Researcher: The target is a bacterial YubB ferredoxin-like domain-containing protein: MGYRSEVGFACDPIVKEIIKTVSEWNKDLRQLINDGDDLTHDKEQGRWRWDWVKWYEGYPEIDTMERIMQFVENAEMQGLSYDSFGFIRIGEDYGDIEQKGAPFEFDLYVNRSVEI

The starting binder is a nanobody, numbered sequentially along its chain: QVQLQESGGGLVQAGGSLRLSCAASGSTFSEYIAGWYRQAPGKEREFVAGISDEGSTLYADSVKGRFTISRDNAKNTVYLQMNSLKPEDTAVYYCAVESPRDVLLFLYSGKGYAYWGQGTQVTVSS

The predicted pose of the binder on its target:
Amino acid sequence: MGYRSEVGFACDPIVKEIIKTVSEWNKDLRQLINDGDDLTHDKEQGRWRWDWVKWYEGYPEIDTMERIMQFVENAEMQGLSYDSFGFIRIGEDYGDIEQKGAPFEFDLYVNRSVEI
Amino acid sequence: QVQLQESGGGLVQAGGSLRLSCAASGSTFSEYIAGWYRQAPGKEREFVAGISDEGSTLYADSVKGRFTISRDNAKNTVYLQMNSLKPEDTAVYYCAVESPRDVLLFLYSGKGYAYWGQGTQVTVSS
């Protein structure tokens, strides 16, 4: 029940440390991170995937993650920039695709197929 | 609204110890994150130590191993035990609390809605 999304997120080491620190201090974000698949293959980058998640405005864990992305996009700390992370959300509707940061720079992109 | 009052500052010789206290009033303290900041003359206010509503702690590198933050939710109080004090620890120390929802700004920018005390002077003589 409820509209679900597939979400991918990847980031530089500085953003990874922010997320880890915030999740130690904010139980809502911690739950989101723990529910995700940690796909970190590069020991310095962060990589997470959520295959079936209610990515809703107003949910505390989602709002917290969205605040982190905005903090990074706005370069509110030295060493951050728009391209310090990549984010893609694909909703249940085929045209519902949301992207933030620079996902392509992290090899994060939409992959689709055609069935005939 | 939360009101905060720091105490326990004073003059101490290098190598000495002080214990700062911060008493909170007006709300449920146990739901807030809490921390200590300091400001030396001519410098910007800097993070010293923080403690989450669940007891997780974080320290600035300059004080790690010498300072210990703790909290007593029954007394609505947060503490900073300062050991092995150095002249460079001389500053006005401020207590602050914030909602866990705003931890990003509390820890990394010192901005956001935080309640601050009036400060207590710590002076470390050589």
């Amino acid at each position: 029940m409820g509209y679900r999304s597939e979400v991918g997120f990847a980031c530089d080491p500085i953003v990874k440390e922010i997320i880890k620190t915030v999740s130690e201090w904010n139980k809502d974000l911690r739950q989101l991170i723990n529910d995700g698949d940690d796909l970190t293959h590069d020991k310095e980058q962060g990589r997470w995937r959520w295959d079936w998640v209610k990515w809703y405005e107003g949910y505390p864990e989602i709002d917290t993650m969205e605040r982190i992305m905005q903090f990074v996009e706005n370069a509110e700390m030295q060493g951050l920039s728009y391209d310090s992370f990549g984010f893609i959300r694909i909703g249940e509707d085929y045209g519902d695709i949301e992207q933030k940061g620079a996902p392509f720079e992290f090899d994060l992109y939409v992959n689709r197929s055609v069935e005939i | 609204q939360v009101q905060l009052q720091e105490s326990g500052g004073g003059l101490v010789q290098a190598g000495g110890s002080l214990r700062l206290s911060c008493a909170a009033s007006g709300s449920t303290f146990s739901e807030y994150i809490a921390g200590w900041y300091r400001q030396a003359p001519g410098k910007e206010r800097e993070f010293v130590a923080g403690i989450s509503d669940e007891g997780s702690t974080l320290y600035a590198d300059s004080v790690k191993g010498r300072f210990t933050i703790s909290r007593d939710n029954a007394k609505n109080t947060v503490y900073l035990q300062m050991n092995s004090l150095k002249p460079e620890d001389t500053a006005v120390y401020y207590c602050a609390v914030e909602s866990p929802r705003d931890v990003l700004l509390f820890l990394y920018s010192g901005k956001g809605y935080a309640y601050w005390g009036q400060g207590t002077q710590v002076t470390v003589s050589s």

How does it sit?

Modeller: The structures and binding effects are all computed, not measured, and may be mistaken. The nanobody covers a mostly helical patch. Its I33, S52, L58, V103 and L107 gather around target W25, while L104 and Y108 cover a hydrophobic surface around target F71. Binder E54 forms a salt bridge with target R30, and the backbones of P100 and R101 hydrogen-bond to target N26 and R67, respectively.

Researcher: S52, in the binder's CDR2, rests against target W25. What does S52D do?

Modeller: The variant ranks far lower, with no reliable binding pose. Aspartate probably brings unwelcome bulk and charge against the tryptophan ring.

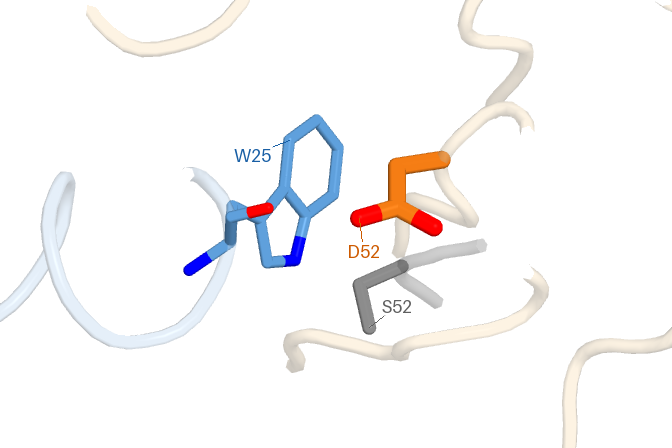
S52D beside target W25, with the old side chain gray, the new one orange and the target blue. Each close-up shows one of several predicted models, with close polar atoms joined by dashes; only those that persist from model to model count as bonds in the text.

Researcher: What about I51E with Y108N? I51 only grazes target W25, whereas Y108, in CDR3, lies against target I18, F71 and M77.

Modeller: The pair comes out far behind in the prediction, and its placement is uncertain. Losing the aromatic ring or adding the charge could each be responsible.

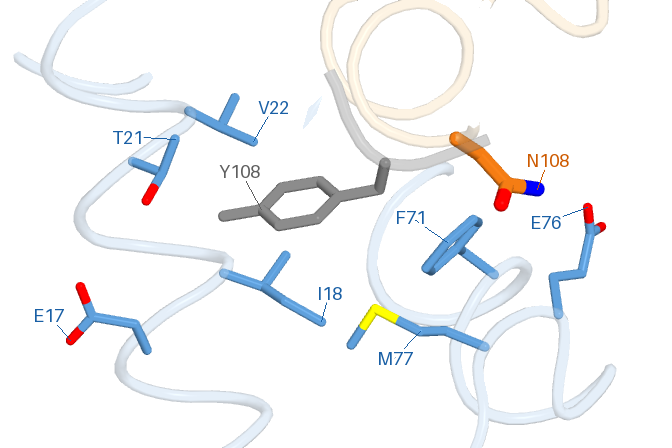
Y108N with target I18, F71, M77 and their neighbours.

Researcher: S99, in CDR3, has no lasting contact with the target. How does S99T fare?

Modeller: It ranks higher and becomes the incumbent, the design to beat. Threonine makes no lasting contact either, so any benefit is presumably indirect, perhaps through loop shape.

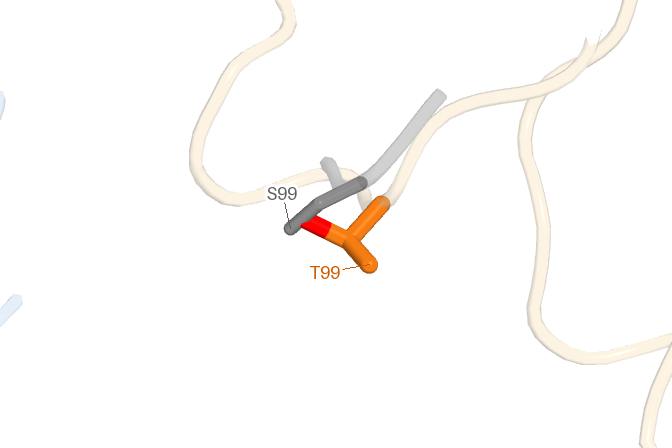
S99T, with no target residue near enough to draw.

Researcher: Suppose S52D is combined with L58R, at two CDR2 positions that touch target W25.

Modeller: That variant is far inferior by the score. No dependable pose emerges, but S52D alone did the same, so little can be concluded about arginine.

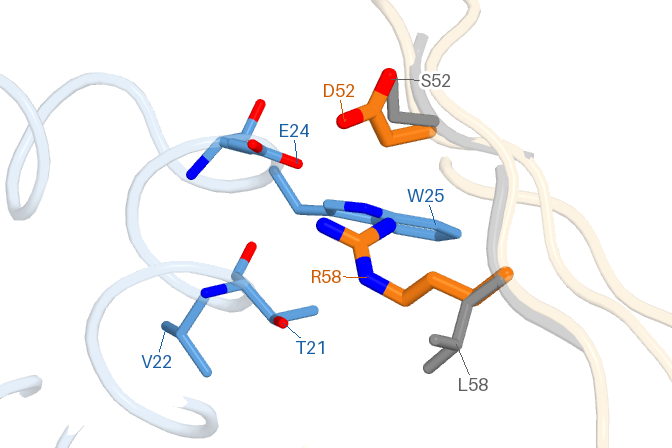
L58R and S52D laid onto the earlier pose, near target T21, V22, E24 and W25.

Researcher: In the incumbent, CDR2's E54 forms salt bridges with target K27 and R30. What happens with E54Y?

Modeller: A much weaker binder is expected. The pose becomes uncertain, plausibly because neutral tyrosine cannot balance those positive charges.

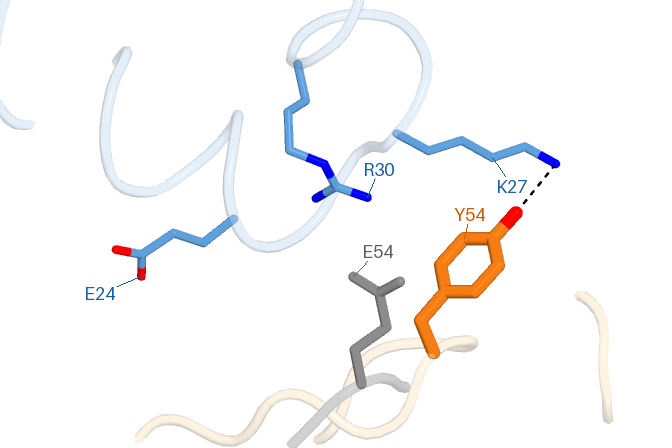
E54Y with target E24, K27 and R30.

Researcher: And I33L, where CDR1 meets target W25?

Modeller: It ranks about level, and the incumbent stays. Leucine still touches W25, which gains contact with binder F106 and loses it with S56. Either hydrophobic shape seems to fit.

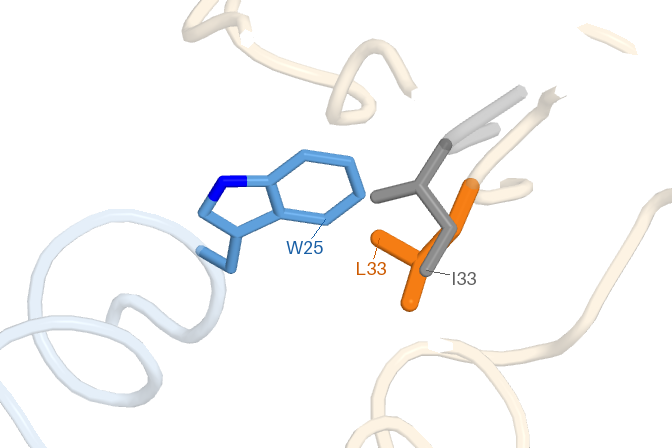
I33L beside target W25.

Researcher: V103, in CDR3, nestles against target V22 and W25. What of V103I?

Modeller: It falls far behind in the prediction, without a credible pose. Isoleucine adds just one carbon, which suggests a very tight space.

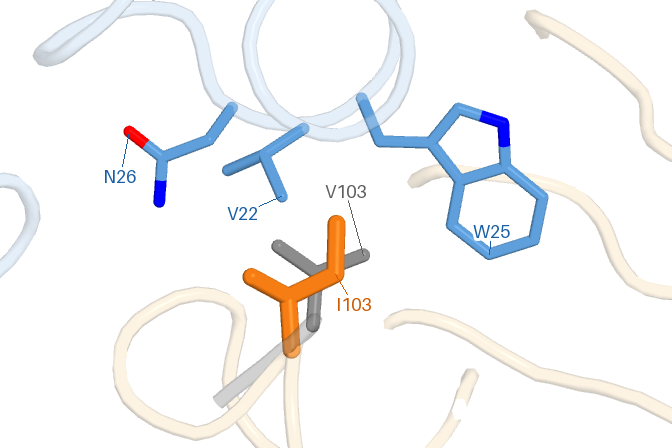
V103I with target V22, W25 and N26.

Researcher: E98, also in CDR3, makes no steady target contact. How does E98A compare?

Modeller: It is superior by the score and is carried forward alongside S99T. Alanine has no steady contact either. Removing a negative charge might suit this acidic target, but the contacts do not explain the gain.

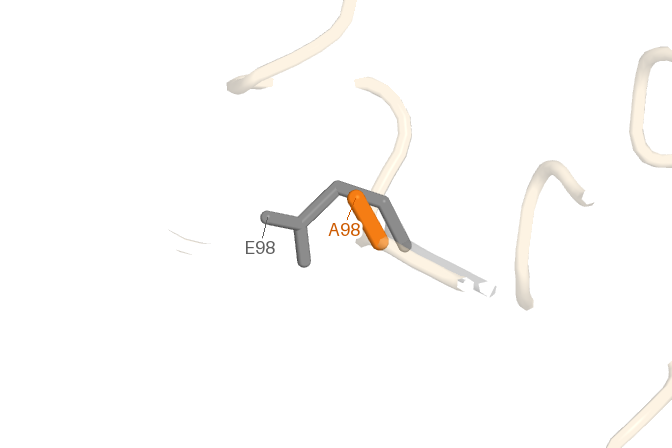
E98A, with no target residue within drawing range.

Researcher: E54 now pairs with target R30. What does E54D do?

Modeller: The variant ranks much lower. Aspartate still bridges to R30, and binder F106 gains contact with target W25, so the contacts offer no clear explanation. The shorter side chain may make the bridge at the cost of poorer geometry.

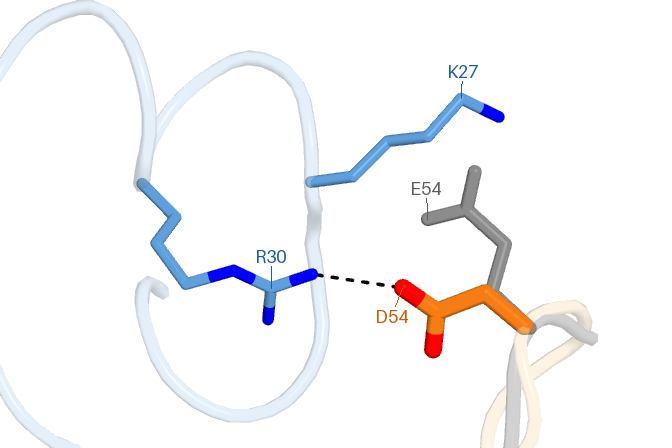
E54D near target K27 and R30, with the old binder laid onto the new pose.

Researcher: What if the serine against target W25 becomes tyrosine, S52Y?

Modeller: Predicted binding is much weaker, and no pose can be trusted. Aromatic rings can stack, but there is probably no room for one here.

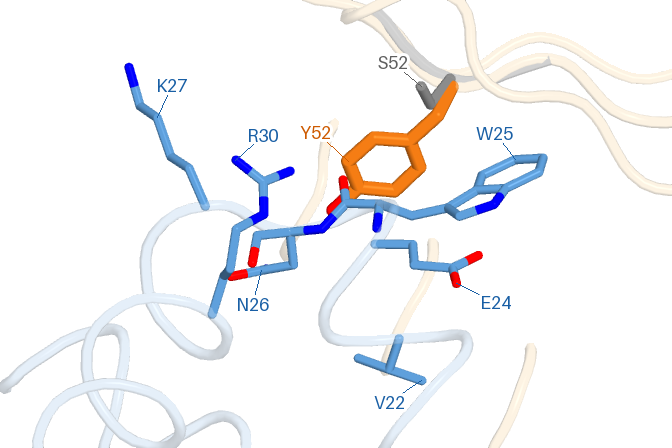
S52Y laid onto the earlier pose, with target W25 and surrounding residues.

Researcher: Take I51V with L58K. I51 brushes target W25, and L58 leans on it.

Modeller: Together they come out ahead in the prediction, and both join the incumbent. Valine still only brushes W25, while lysine keeps the contact. Its hydrocarbon stem may stand in for leucine while its charged tip stays in water, though neither substitution can be credited separately.

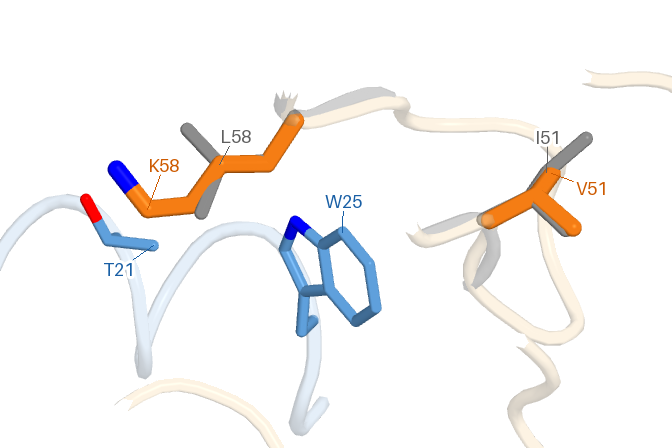
L58K and I51V with target T21 and W25.

Researcher: How about S52I, again at the serine touching target W25?

Modeller: By the score it is far inferior, and it has no settled pose. Charged, aromatic and aliphatic replacements have all fared badly, and all are larger than serine, which points to crowding.

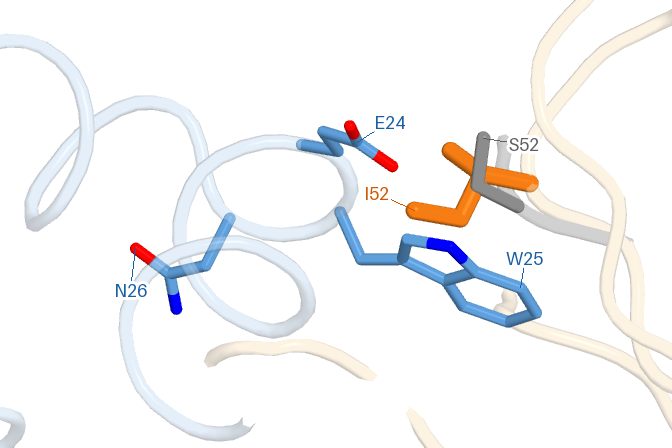
S52I laid onto the earlier pose, near target E24, W25 and N26.

Researcher: What does E54Y do in this incumbent, where E54 bridges to target R30?

Modeller: It ranks lower. This time there is a pose, but tyrosine only skims target K27 and R30, apparently a poor exchange for the salt bridge.

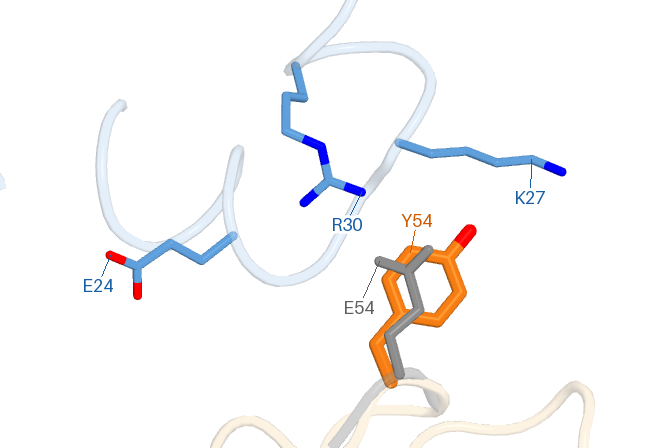
E54Y alongside target E24, K27 and R30.

Researcher: Y113, in CDR3, has no consistent contact with the target. What about Y113A?

Modeller: This variant is expected to be a stronger binder and takes over as incumbent. Alanine makes no consistent contact either, so the interface does not reveal why.

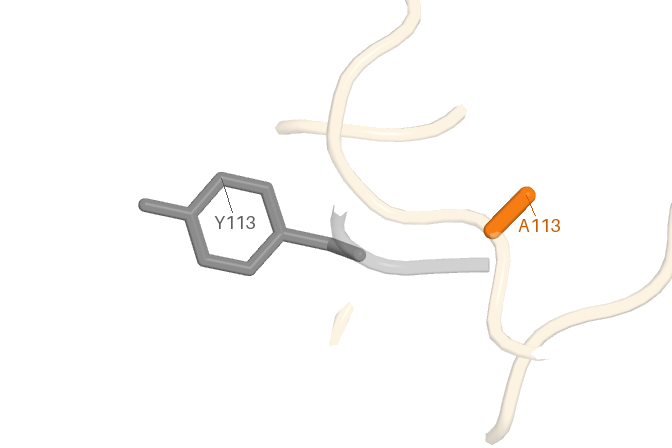
Y113A, with no target residue close enough to show.

Researcher: With Y113A in place, E54 bridges to both target K27 and R30. How does E54Y do here?

Modeller: It comes out behind in the prediction. Tyrosine makes only glancing contact with target E24, W25 and R30. The lost charge pairing is again the likely cost.

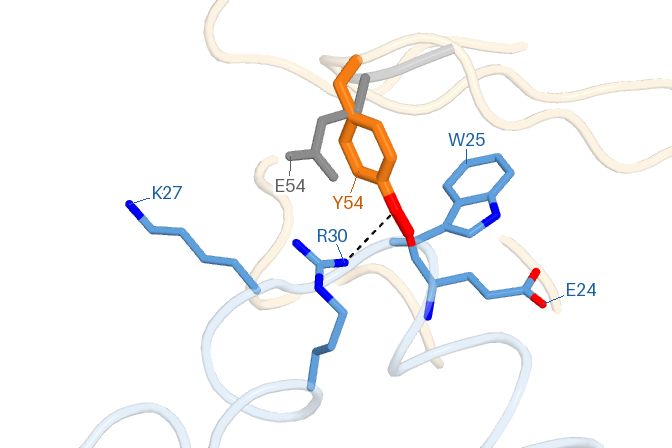
E54Y with target E24, W25, K27 and R30.

Researcher: Consider S52Y with Y108K. The serine touches target W25, and the tyrosine covers target I18, F71 and M77.

Modeller: The combination ranks far lower and yields no convincing pose. S52Y was already damaging alone, so lysine's share is unknown, although a charge would seem ill suited to that hydrophobic surface.

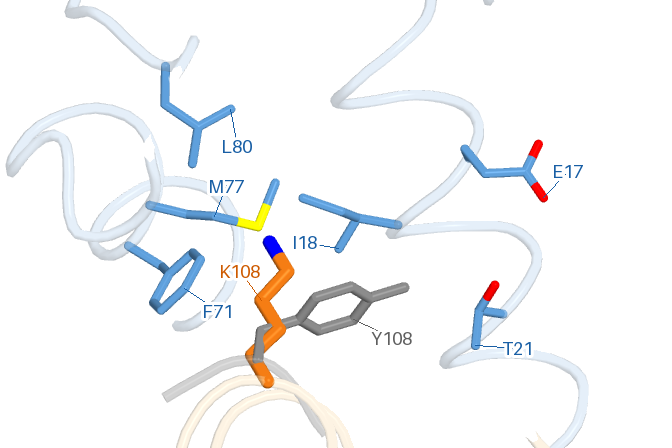
Y108K laid onto the earlier pose, with target I18, F71, M77 and nearby residues.

Researcher: S56, in CDR2, also touches target W25. What does S56K change?

Modeller: It comes out roughly even in the prediction and is not kept. Lysine touches both target W25 and E24 but forms no salt bridge. The position seems to have room for a longer side chain without rewarding this one.

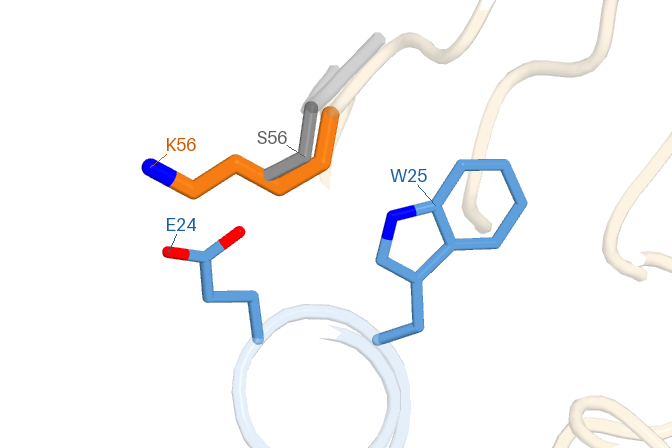
S56K beside target E24 and W25.

Researcher: And Y108I, at the tyrosine spanning target I18, F71 and M77?

Modeller: It is expected to be a far weaker binder. Isoleucine keeps F71 but loses I18 and M77, and a new salt bridge between binder D102 and target R67 does not make up for it. The patch seems to need the ring's breadth as well as hydrophobicity.

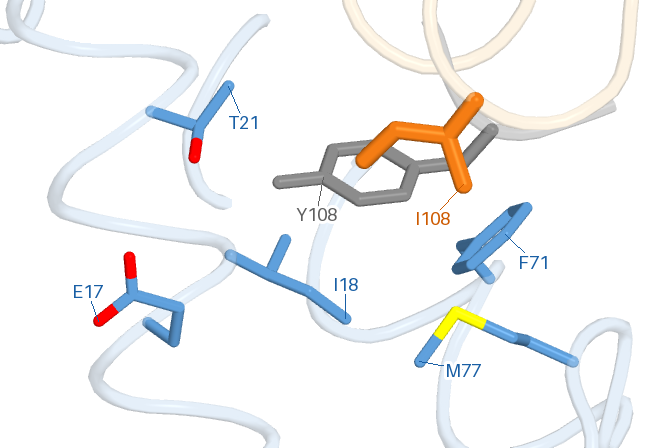
Y108I with target E17, I18, T21, F71 and M77.

Researcher: Which design is best overall?

Modeller: The one carrying I51V, L58K, E98A, S99T and Y113A. It ranks far higher than the start, and its interface is predicted with confidence. Its sequence is: QVQLQESGGGLVQAGGSLRLSCAASGSTFSEYIAGWYRQAPGKEREFVAGVSDEGSTKYADSVKGRFTISRDNAKNTVYLQMNSLKPEDTAVYYCAVATPRDVLLFLYSGKGAAYWGQGTQVTVSS

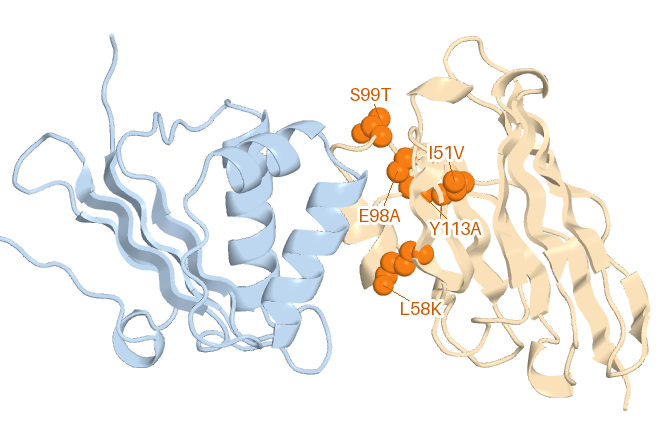
The final complex, with the target pale blue, the binder pale orange and the side chains changed from the start as orange spheres.

Researcher: What does this target want from a binder?

Modeller: The predictions favor a close fit around target W25: small serine at binder position 52, valine at 103, and isoleucine or leucine at 33, with L107, S56 and K58 completing the surround. They favor glutamate at 54, facing target K27 and R30, and a broad tyrosine at 108 across target I18, F71 and M77. Binder L104 and L105 also cover F71, and the P100 and R101 backbones supply hydrogen bonds, though those positions were not varied.

The predictions disfavor enlarging 52 or 103, shortening or neutralizing 54, and replacing the ring at 108 with a smaller side chain. With those anchors intact, they favor the modest CDR2 pairing of V51 and K58, along with A98, T99 and A113 in CDR3, where the benefit appears to be indirect.